# Reading a Binder Interface, One Replacement at a Time

The target is a DUF222 domain-containing protein from Actinomycetes, shown here perhaps as a single domain.

Target sequence: MGEADLALAQQAMNSDDVAVQQAWRRLTATHADRLTGILDEHGWPAWGPEAAYAAWKIAQHADRQLDVQRRVLALIEDAAEPGVGAREIAMLRDRVLVNEGRDQIYGTQVAGVVDGKPVLWPCADPDGLAARRAGVGLPPPL

Starting design, a 78-residue minibinder: DDEDVKDLAELEDPEEIADRIEKRFKKGNLLIPKRILFAVDEDKMAKAIKILKKRGLKDKANRVANTVYGLDGGPFYR

Computed backbone of the complex, before any changes:
């Protein structure tokens, strides 16, 4: 994802304009469709680190294409050298779980802000959360 | 529980969708499950969000919109 994608995401996050938010959703879907074509032809190839991160981020943002998210997750979990780290894999796992309506494992996915504080989508086993996060190189929970 | 919103996708009138969302938030439920919001027709949901904003519920409407459009996580997670 290039500089234009980041700018649109930032605009959509700060905007109350539904048209801008819909444009963001359609852009993420377009990128996921393009990624699907690459995966169909090559699987998860030996990306350079920048390309692997971009491909992971496309999957991370593909909220309406859960099959793409699941597919990328399976590929990077199975790859000897996926090009992304344990933090990225954990974030995508959590995103898949949230989109499946299940408790996330690492508490990486925020549902929103209420009274100035982040509110997480439901997360499994809060007593064990800090250890699980440490195991994938995430900071302690807030 | 989600009984107050589990049939949200079956509602035809965006005004009624907005009413259900507002009532749930007034009862103190902070979130609507992502799967429930995703099942609602996109045009009806956009209209319901606009109705909530017109009612002065901008922060609540934006929270719903962020979920619907894949922007949940915002500045805290990337």
């Amino acid at each position: 994802m290039g500089e234009a994608d980041l700018a649109l995401a930032q605009q959509a996050m700060n905007s109350d304009d539904v048209a801008v938010q819909q444009a963001w959703r359609r852009l993420t879907a377009t990128h996921a469709d393009r990624l699907t074509g690459i995966l169909d032809e090559h699987g998860w190839p030996a990306w350079g680190p920048e390309a692997a991160y971009a491909a992971w981020k496309i999957a991370q943002h593909a909220d309406r294409q859960l099959d793409v998210q699941r597919r990328v997750l399976a590929l990077i979990e199975d790859a000897a050298e996926p090009g992304v780290g344990a933090r990225e894999i954990a974030m995508l796992r959590d995103r898949v779980l949230v989109n499946e309506g299940r408790d996330q494992i690492y508490g990486t996915q925020v549902a929103g802000v209420v009274d100035g504080k982040p509110v997480l989508w439901p997360c499994a086993d809060p007593d064990g959360l800090a250890a699980r996060r440490a195991g994938v190189g995430l900071p302690p929970p807030l | 529980d989600d009984e107050d919103v589990k049939d949200l996708a079956e509602l035809e009138d965006p005004e009624e969708i907005a009413d259900r969302i507002e009532k749930r938030f007034k009862k103190g439920n902070l979130l609507i499950p992502k799967r429930i919001l995703f099942a609602v027709d996109e045009d009806k949901m956009a209209k319901a969000i606009k109705i909530l904003k017109k009612r002065g519920l901008k922060d609540k409407a934006n929270r719903v919109a962020n979920t619907v459009y894949g922007l949940d996580g915002g500045p805290f997670y990337r």

Nobody has measured binding here: the structures, the contacts and the effects of every change are all computed by a structure prediction model.

## Helices 4 and 5 beside the target's first helices

What do E42P, A46K and L71Y, made together in the starting design, do to its affinity for the target? In the binder's helix 4, E42 forms a salt bridge with the target's R25, and A46 lightly brushes the target's V18 and Q22. L71, in the loop after helix 5, rests against the target's A12, Q21 and W24. The prediction is that they lower it, by a wide margin, so the starting design remains the running best. The model settles on no reliable placement, so the new contacts can't be read. One plausible contributor is that proline has no charge to offer R25.

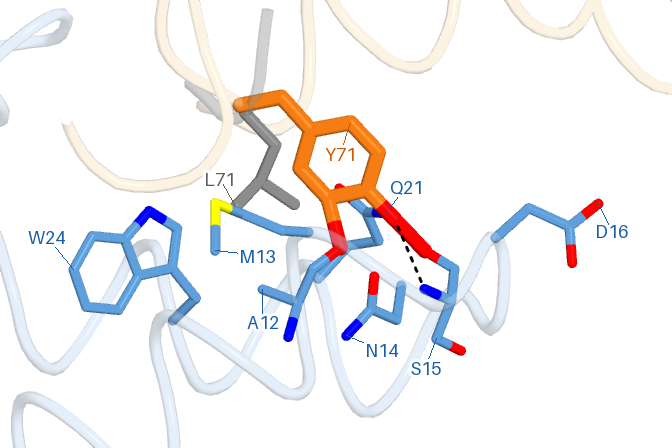
Close-up of L71Y near the target's A12, Q21 and W24, with the old side chain in gray, the new one in orange and the target's residues in blue. Here and below, any dashes link polar atoms that lie close in one sampled model; the text goes by what most predictions agree on, which may be fewer bonds.

Where does the F38S, K58Y, V68K variant stand relative to the running best in binding the target? F38 in helix 3 lies against the target's D63 and R64. K58 in helix 5 pairs its positive charge with the target's D16, and V68, further along that helix, uses its backbone to hydrogen-bond R64. The variant is predicted to stand far behind, and the running best is kept. Again there is no trustworthy placement to inspect. Tyrosine at 58 lacks the positive charge that faces D16, which may be part of the trouble.

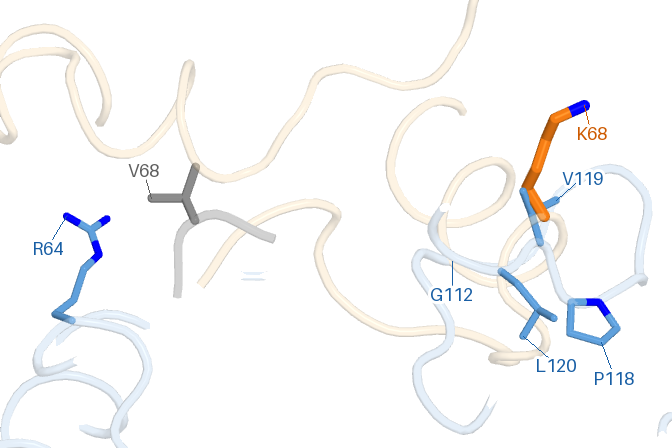
Close-up of V68K, with the variant laid onto the earlier design's pose, near the target's R64, V119 and L120.

## The loop after helix 5

Is the R35S, G74L, F76Y variant a poorer binder of the target than the running best? R35 in helix 3 grazes the target's N99, E100 and G101, G74 has no steady contact, and F76 just reaches V110. No: the model expects an equivalent binder, and the running best stays as it is. L74 now nestles against the target's A9, M13 and W24, while S35 touches nothing steadily and Y76 only skims Q10 and M13. A backbone hydrogen bond between the binder's G73 and the target's V110 disappears. Perhaps the greasy contact from leucine and that loss offset each other.

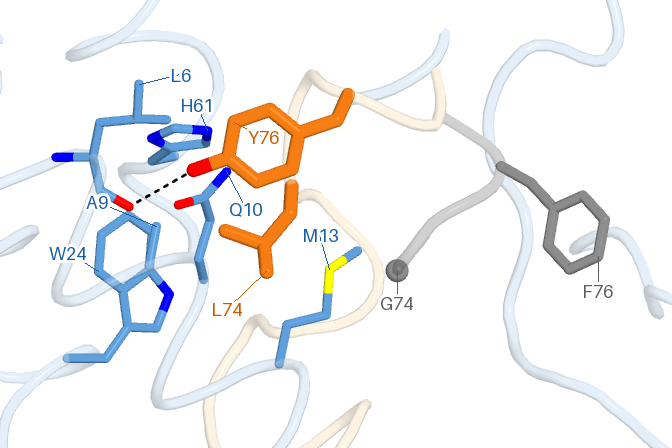
Close-up of G74L and F76Y, with the old binder laid onto the new pose, near the target's A9, M13 and W24.

Do L71F, D72A and F76L make this binder stickier to the target? L71 still covers A12, Q21 and W24. D72 forms a salt bridge with the target's R95, hydrogen-bonds W121 and touches A111, though it also sits near the like-charged D63. F76 brushes V110. No, the prediction is a less sticky binder, and the running best is unchanged. F71 holds A12 and W24 and adds M13 and H61, but A72 merely skims Q21, and L76 makes only light contact with V110, V113 and P118. Alanine has no charge to pair with R95, a likely cost.

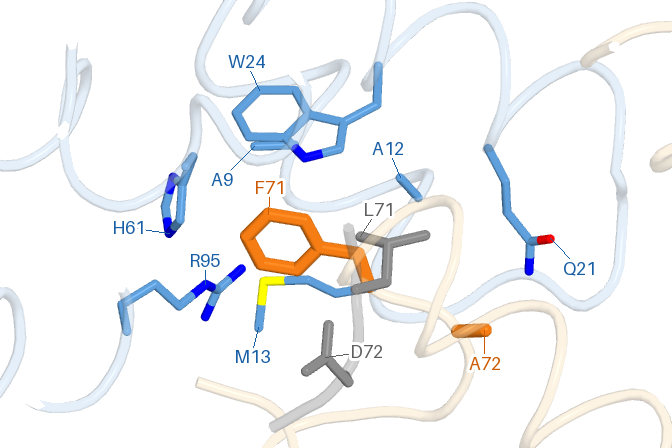
Close-up of L71F and D72A near the target's A12, M13, W24, H61 and R95.

For binding to the target, is the A46Q, N66F, Y77W variant an upgrade or a downgrade? A46 makes its slight contact with V18 and Q22, N66 in helix 5 has no steady partner, and Y77 near the binder's end lies against the target's T108 and V110. It is a predicted downgrade, and the running best carries on. The model finds no dependable placement for this variant, so the contacts offer no explanation, and none of the three replacements can be singled out.

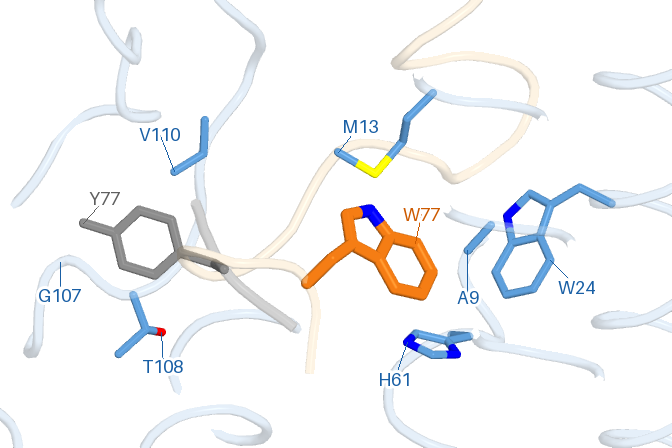
Close-up of Y77W near the target's T108 and V110.

## Helix 5 against the target's strands

Are R24H, R63I and P75L favourable or unfavourable for binding? R24 in helix 2 and P75 in the loop have no steady target contact. R63 in helix 5 lies along the target's V114. Favourable, and strongly so by prediction: this variant becomes the running best. H24 and L75 still have no steady contact, whereas I63 covers A111, V114 and V119. Nearby, the binder's D59 now touches V114 and its side chain hydrogen-bonds the backbone of D115. D72 keeps its salt bridge with R95 but loses its contacts with A111 and W121. A greasy isoleucine probably suits this nonpolar patch better than a charged arginine.

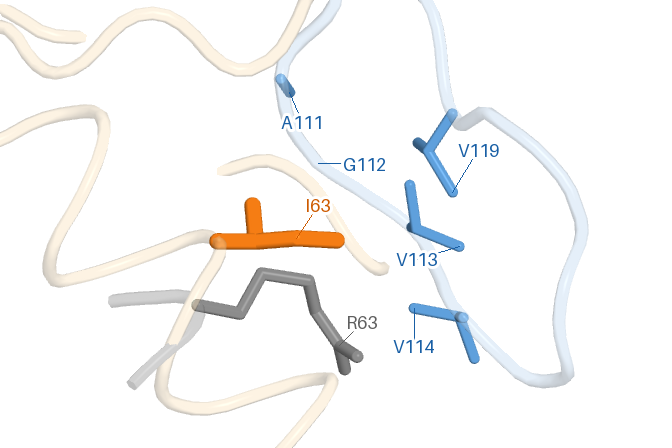
Close-up of R63I near the target's A111, V114 and V119.

What do K50A, I63V and G74A do to affinity for the target? K50 in helix 4 lies against V18, I63 covers its three strand residues, and G74 grazes V110. They leave it about unchanged, the model predicts, so the running best is kept. A50 has no steady contact, V63 holds only A111, and A74 lightly meets M13 and H61. Elsewhere the binder's L30 gains V114 and A46 gains V18. Valine is smaller than isoleucine but still greasy, which may be why the change is tolerated.

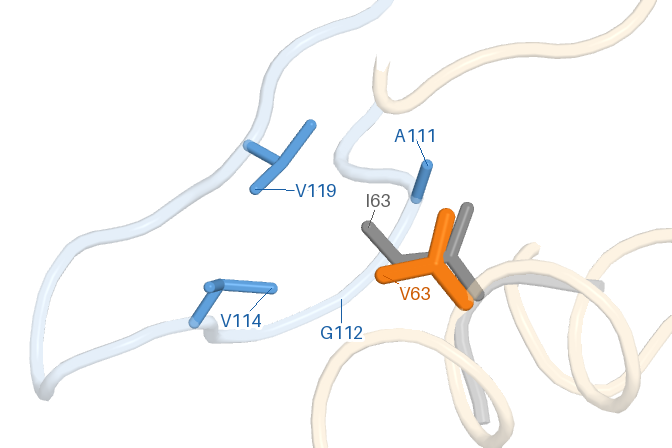
Close-up of I63V near the target's A111, G112, V114 and V119.

## The 30–32 loop, helix 4 and Y77

Where does the L31R, K50V, Y77E variant stand relative to the running best? L31, in the loop before helix 3, sits against the target's V119, W121 and P122. K50 touches V18, and Y77 covers V110 and P118. Far behind, by prediction, so the running best holds. R31 actually keeps all three neighbours, adds A111 and hydrogen-bonds the backbone of L120. V50 only grazes V18, and E77 moves to M91. The number of contacts therefore doesn't explain the drop; placing charged side chains among nonpolar residues may.

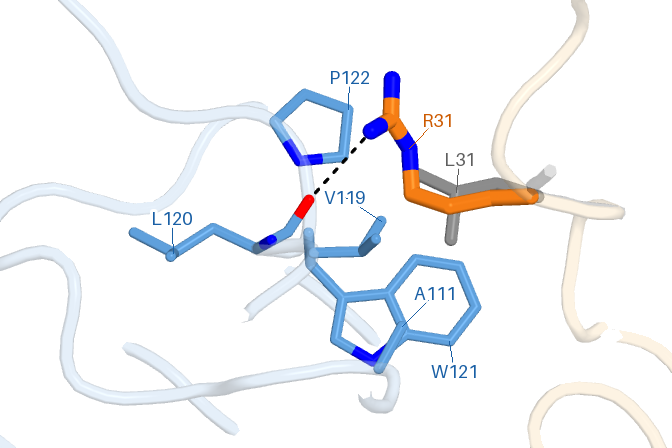
Close-up of L31R near the target's V119, L120, W121 and P122.

Is the L31A, I32L, Y69Q variant a poorer binder of the target than the running best? L31 has the same three neighbours as before, I32 just meets W121, and Y69 at the end of helix 5 spans V18, Q21, Q22 and R25. Yes, a much poorer binder is predicted, and the running best stands. A31 reaches only W121, and L32 still meets it lightly. Q69 keeps Q21 and Q22 and hydrogen-bonds R25, but loses V18. Alanine is probably too small to fill leucine's place, though the other replacements may contribute.

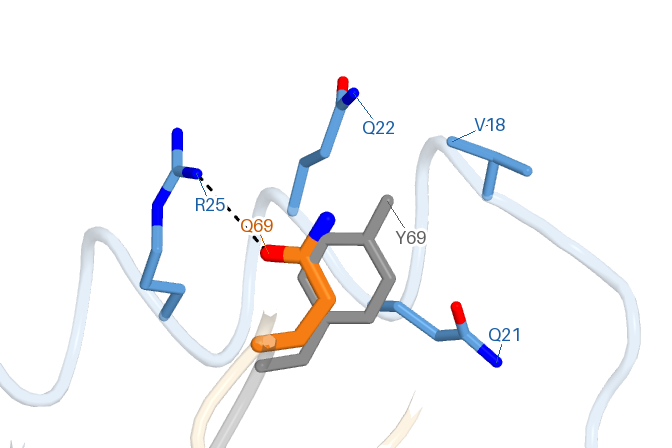
Close-up of Y69Q near the target's V18, Q21, Q22 and R25.

Do L30T, E42D and K60Y make this binder stickier to the target? L30 lies against V119, E42 now forms salt bridges with both R25 and R26, and K60 in helix 5 rests on V114. No, about equally sticky, the model suggests, and the running best doesn't change. T30 only skims V119, D42 keeps R25 but not R26, and Y60 still covers V114. The binder's I49 also picks up V18. Aspartate keeps the negative charge that faces the arginines, which may help explain the tolerance.

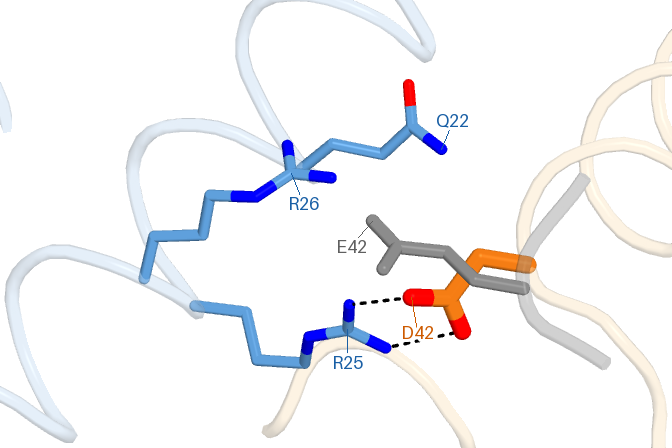
Close-up of E42D near the target's Q22, R25 and R26.

For binding to the target, is the E42D, K53R, Y77H variant an upgrade or a downgrade? E42 bridges to R25 and R26, the side chain of K53 in helix 4 hydrogen-bonds the backbone of D16, and Y77 covers V110 and P118. Neither: it is predicted to be a sideways move, and the running best is retained. D42 again holds R25 alone. R53 keeps its bond to D16 and adds one to Q21, while H77 turns to L120 and L142. The first two replacements preserve charge, a likely reason they do little harm.

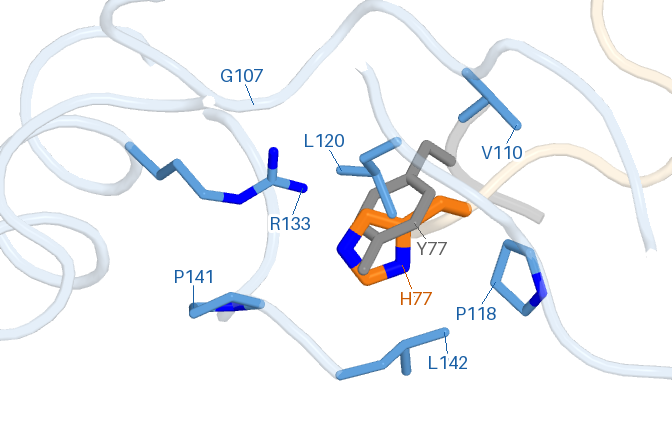
Close-up of Y77H near the target's V110, P118, L120 and L142.

## From the end of helix 5 into the tail

Are V68T, G74L and F76Y favourable or unfavourable for binding? V68 makes its backbone hydrogen bond to R64, G74 grazes V110, and F76 has no steady partner. Favourable, by a plain but not dramatic predicted step, and this variant becomes the running best. T68 keeps the same backbone bond, L74 settles against A9, M13 and W24, and Y76 reaches M91. D72 regains A111, and I63 adds G112. Leucine gives the target's greasy residues something to meet where glycine has no side chain. Yet G74L and F76Y came out level when paired with R35S in the starting design, so credit can't be assigned.

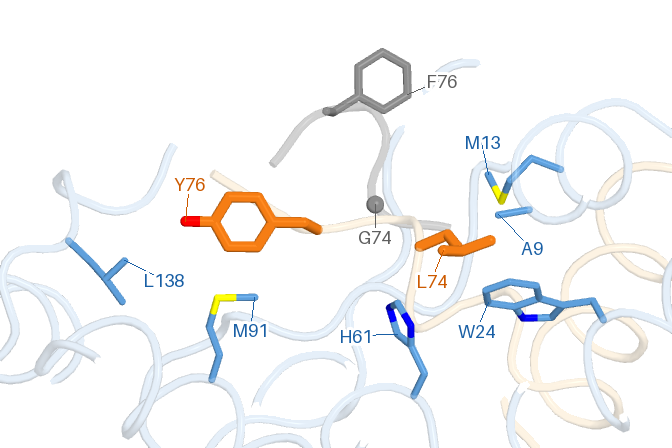
Close-up of G74L and F76Y, with the old binder laid onto the new pose, near the target's A9, M13, W24 and M91.

What do L31I, E42Y and I63Y do to affinity for the target? L31 covers V119, W121 and P122. E42 bridges to R25 and R26 and hydrogen-bonds Q22. I63 now meets A111, G112, V114 and V119. They lower it greatly, according to the model, and the running best is kept. No reliable placement emerges, so there are no new contacts to compare. Tyrosine at 42 has no negative charge for the two arginines, which is one possible cause among three.

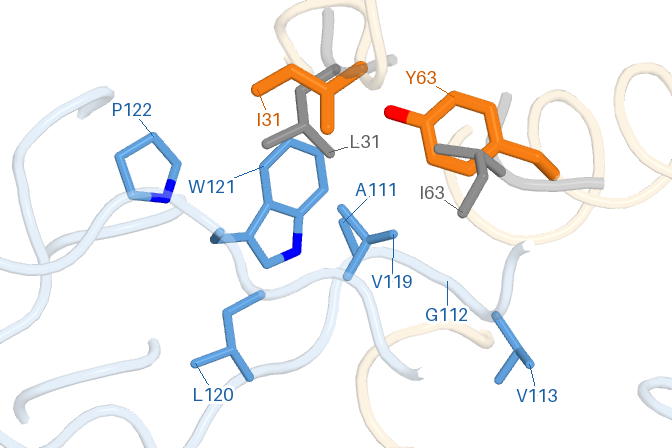
Close-up of L31I and I63Y near the target's A111, G112, V119, W121 and P122.

## D72, I63 and their neighbours

Where does the G70N, D72F, Y76F variant stand relative to the running best? G70 grazes W24, D63 and R95. D72 has its salt bridge with R95, its hydrogen bond to W121 and its contact with A111, and Y76 touches M91. Far behind, the model predicts, so the running best remains. N70 gains hydrogen bonds to W24 and to the backbone of H61. F72 shifts to V110 and G112, and F76 has no steady contact. Phenylalanine can't pair with R95's charge, and the new bonds at N70 don't appear to make up for it.

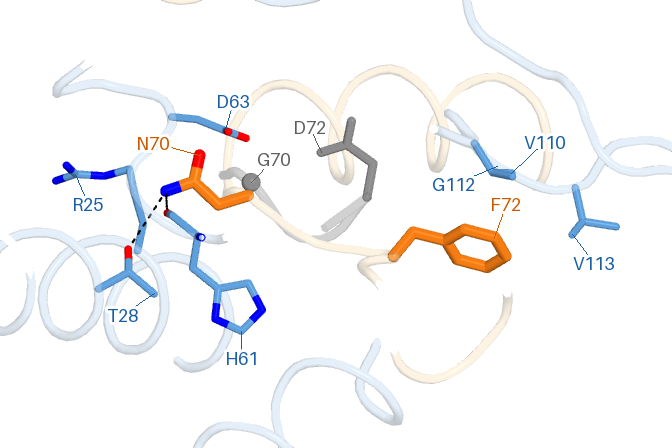
Close-up of G70N and D72F near the target's H61, D63, V110 and G112.

Is the I32Y, I63W, D72E variant a poorer binder of the target than the running best? I32 just meets W121, I63 covers its four strand residues, and D72 bridges to R95. Yes, much poorer by prediction, and the running best is untouched. The whole binder sits differently. W63 still meets A111, G112, V114 and V119, but E72 only grazes M91, and Y32 has no steady partner. Glutamate has aspartate's charge on a longer side chain, so length may matter here, though the shifted pose blurs the cause.

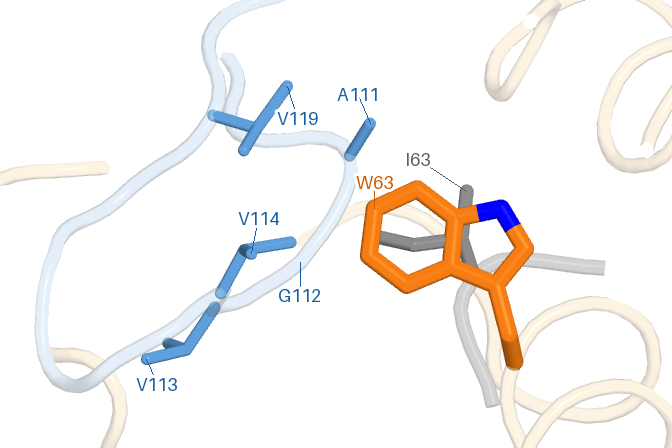
Close-up of I63W near the target's A111, G112, V114 and V119.

Do I32V, N66L and L71W make this binder stickier to the target? I32 has its light contact with W121, N66 uses its side chain to hydrogen-bond the backbone of A111, and L71 covers A12, Q21 and W24. No, far less sticky, the model predicts, and the running best stays. V32 behaves like I32. L66 only skims A111 and G112, and W71 meets L8, A9, A12 and W24 but not Q21. Leucine's side chain can't replace asparagine's hydrogen bond, a probable part of the loss.

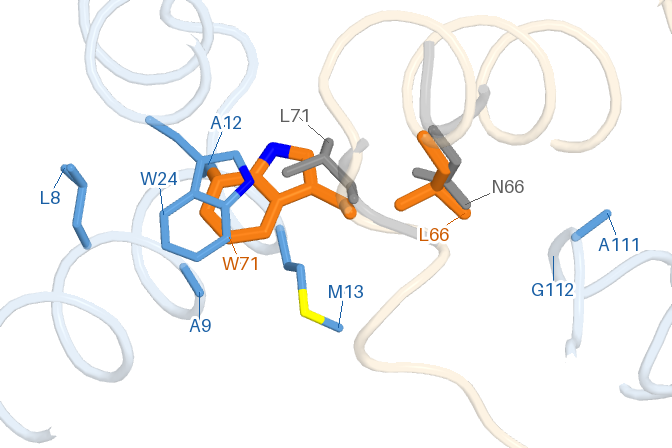
Close-up of N66L and L71W near the target's L8, A12, W24, A111 and G112.

For binding to the target, is the K58Y, D72Q, Y77L variant an upgrade or a downgrade? K58 bridges to D16 and D72 to R95. Y77 shares a backbone hydrogen bond with T108 and covers V110, L120 and L142. A downgrade, by a plain predicted margin, so the running best holds. Y58 still hydrogen-bonds D16, and Q72 still hydrogen-bonds W121, but L77 has no steady contact. Both salt bridges are gone because tyrosine and glutamine are uncharged, which probably hurts.

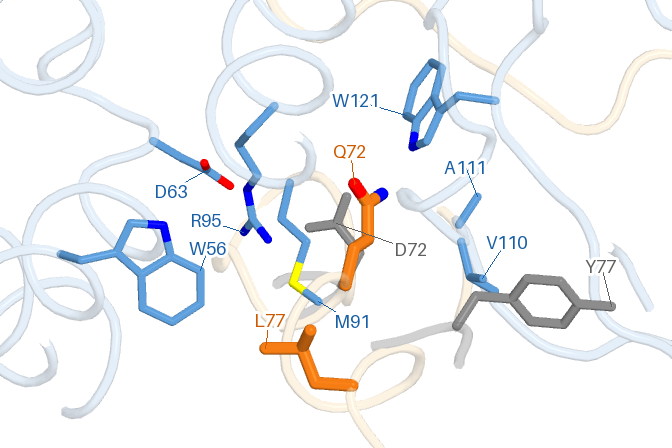
Close-up of D72Q and Y77L near the target's R95, V110, A111 and W121.

Are I63R, G73D and Y76F favourable or unfavourable for binding? I63 covers A111, G112, V114 and V119, G73 grazes H61 and R95, and Y76 touches M91. Unfavourable, and heavily so in the prediction; the running best is kept. R63 holds only V114, and F76 just meets V110. D73 hydrogen-bonds Q60 and H61 and lies against R95, but this doesn't rescue the variant. A charged arginine is probably a poor match for the nonpolar strand patch.

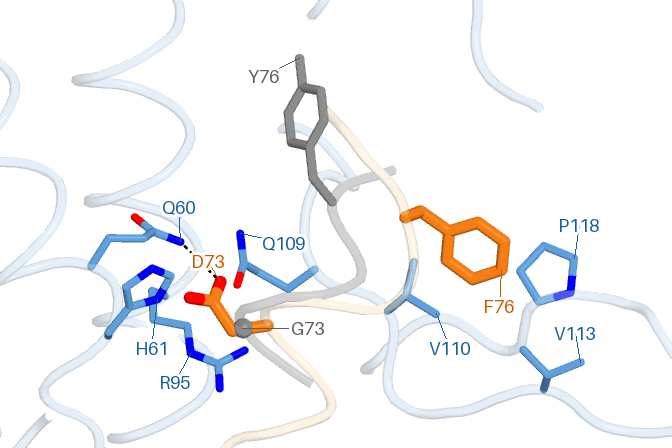
Close-up of G73D and Y76F near the target's Q60, H61, R95 and V110.

What do K34R, E42L and D72S do to affinity for the target? K34 in helix 3 bridges to D63 and touches V98, N99 and W121, despite sitting near the like-charged R95. E42 faces R25 and R26, and D72 faces R95. They lower it by a wide predicted margin, and the running best stands. R34 keeps every one of K34's contacts and adds a hydrogen bond to N99. L42 only lies against R25, and S72 only hydrogen-bonds R95. Losing two negative charges that face arginines is the likelier explanation.

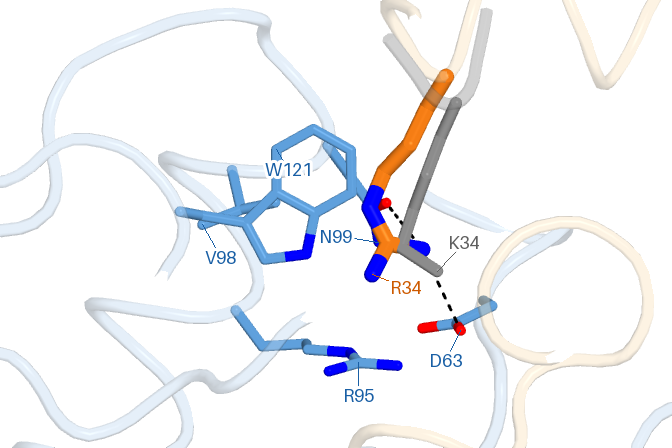
Close-up of K34R near the target's D63, R95, N99 and W121.

## The whole interface

The overall best by prediction is the variant that added V68T, G74L and F76Y to R24H, R63I and P75L. It is expected to bind far better than the starting design.

Final design: DDEDVKDLAELEDPEEIADRIEKHFKKGNLLIPKRILFAVDEDKMAKAIKILKKRGLKDKANIVANTTYGLDGLLYYR

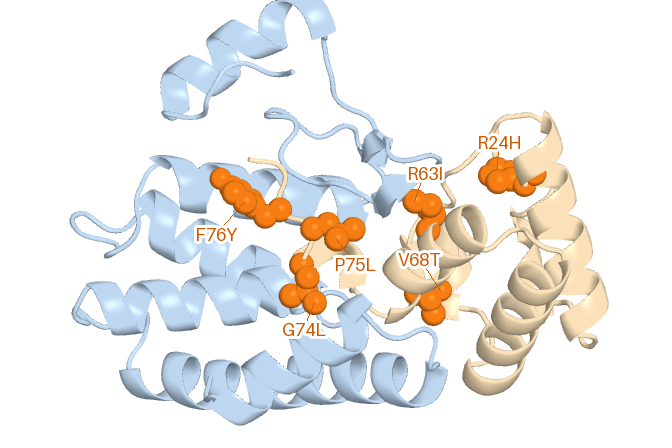
The whole final complex, with the target in pale blue, the binder in pale orange and the side chains that differ from the start as orange spheres.

## What this target wants from a binder

The predictions favor a greasy, mid-sized side chain at 63, facing the target's A111, V114 and V119. Isoleucine does best and valine holds level, while designs with arginine, tyrosine or tryptophan there fall well behind. Leucine is favored at 31, against V119, W121 and P122, and at 71, against A12, Q21 and W24. Every replacement tried at either position sits in a weaker design.

Charge matters around that core. Position 42 wants an acid facing R25 and R26, and aspartate serves about as well as glutamate. Position 72 wants aspartate itself, beside R95: alanine, phenylalanine, glutamate, glutamine and serine all appear in designs that lose ground. Positive charge suits 58 and 53, near D16, and arginine is tolerated at 53.

In the tail, leucine at 74 and tyrosine at 76 belong to the best design, though their own share is unproven. At 77, tyrosine is the safe choice; histidine comes out level, and tryptophan, leucine and glutamate do not.

Avoid charge on the nonpolar strand patch, and avoid removing the acids that face arginines. Don't judge a replacement by its number of contacts, either, since several weak designs gain some. Most of these replacements were made in threes, so each lesson is a lean, not a proof.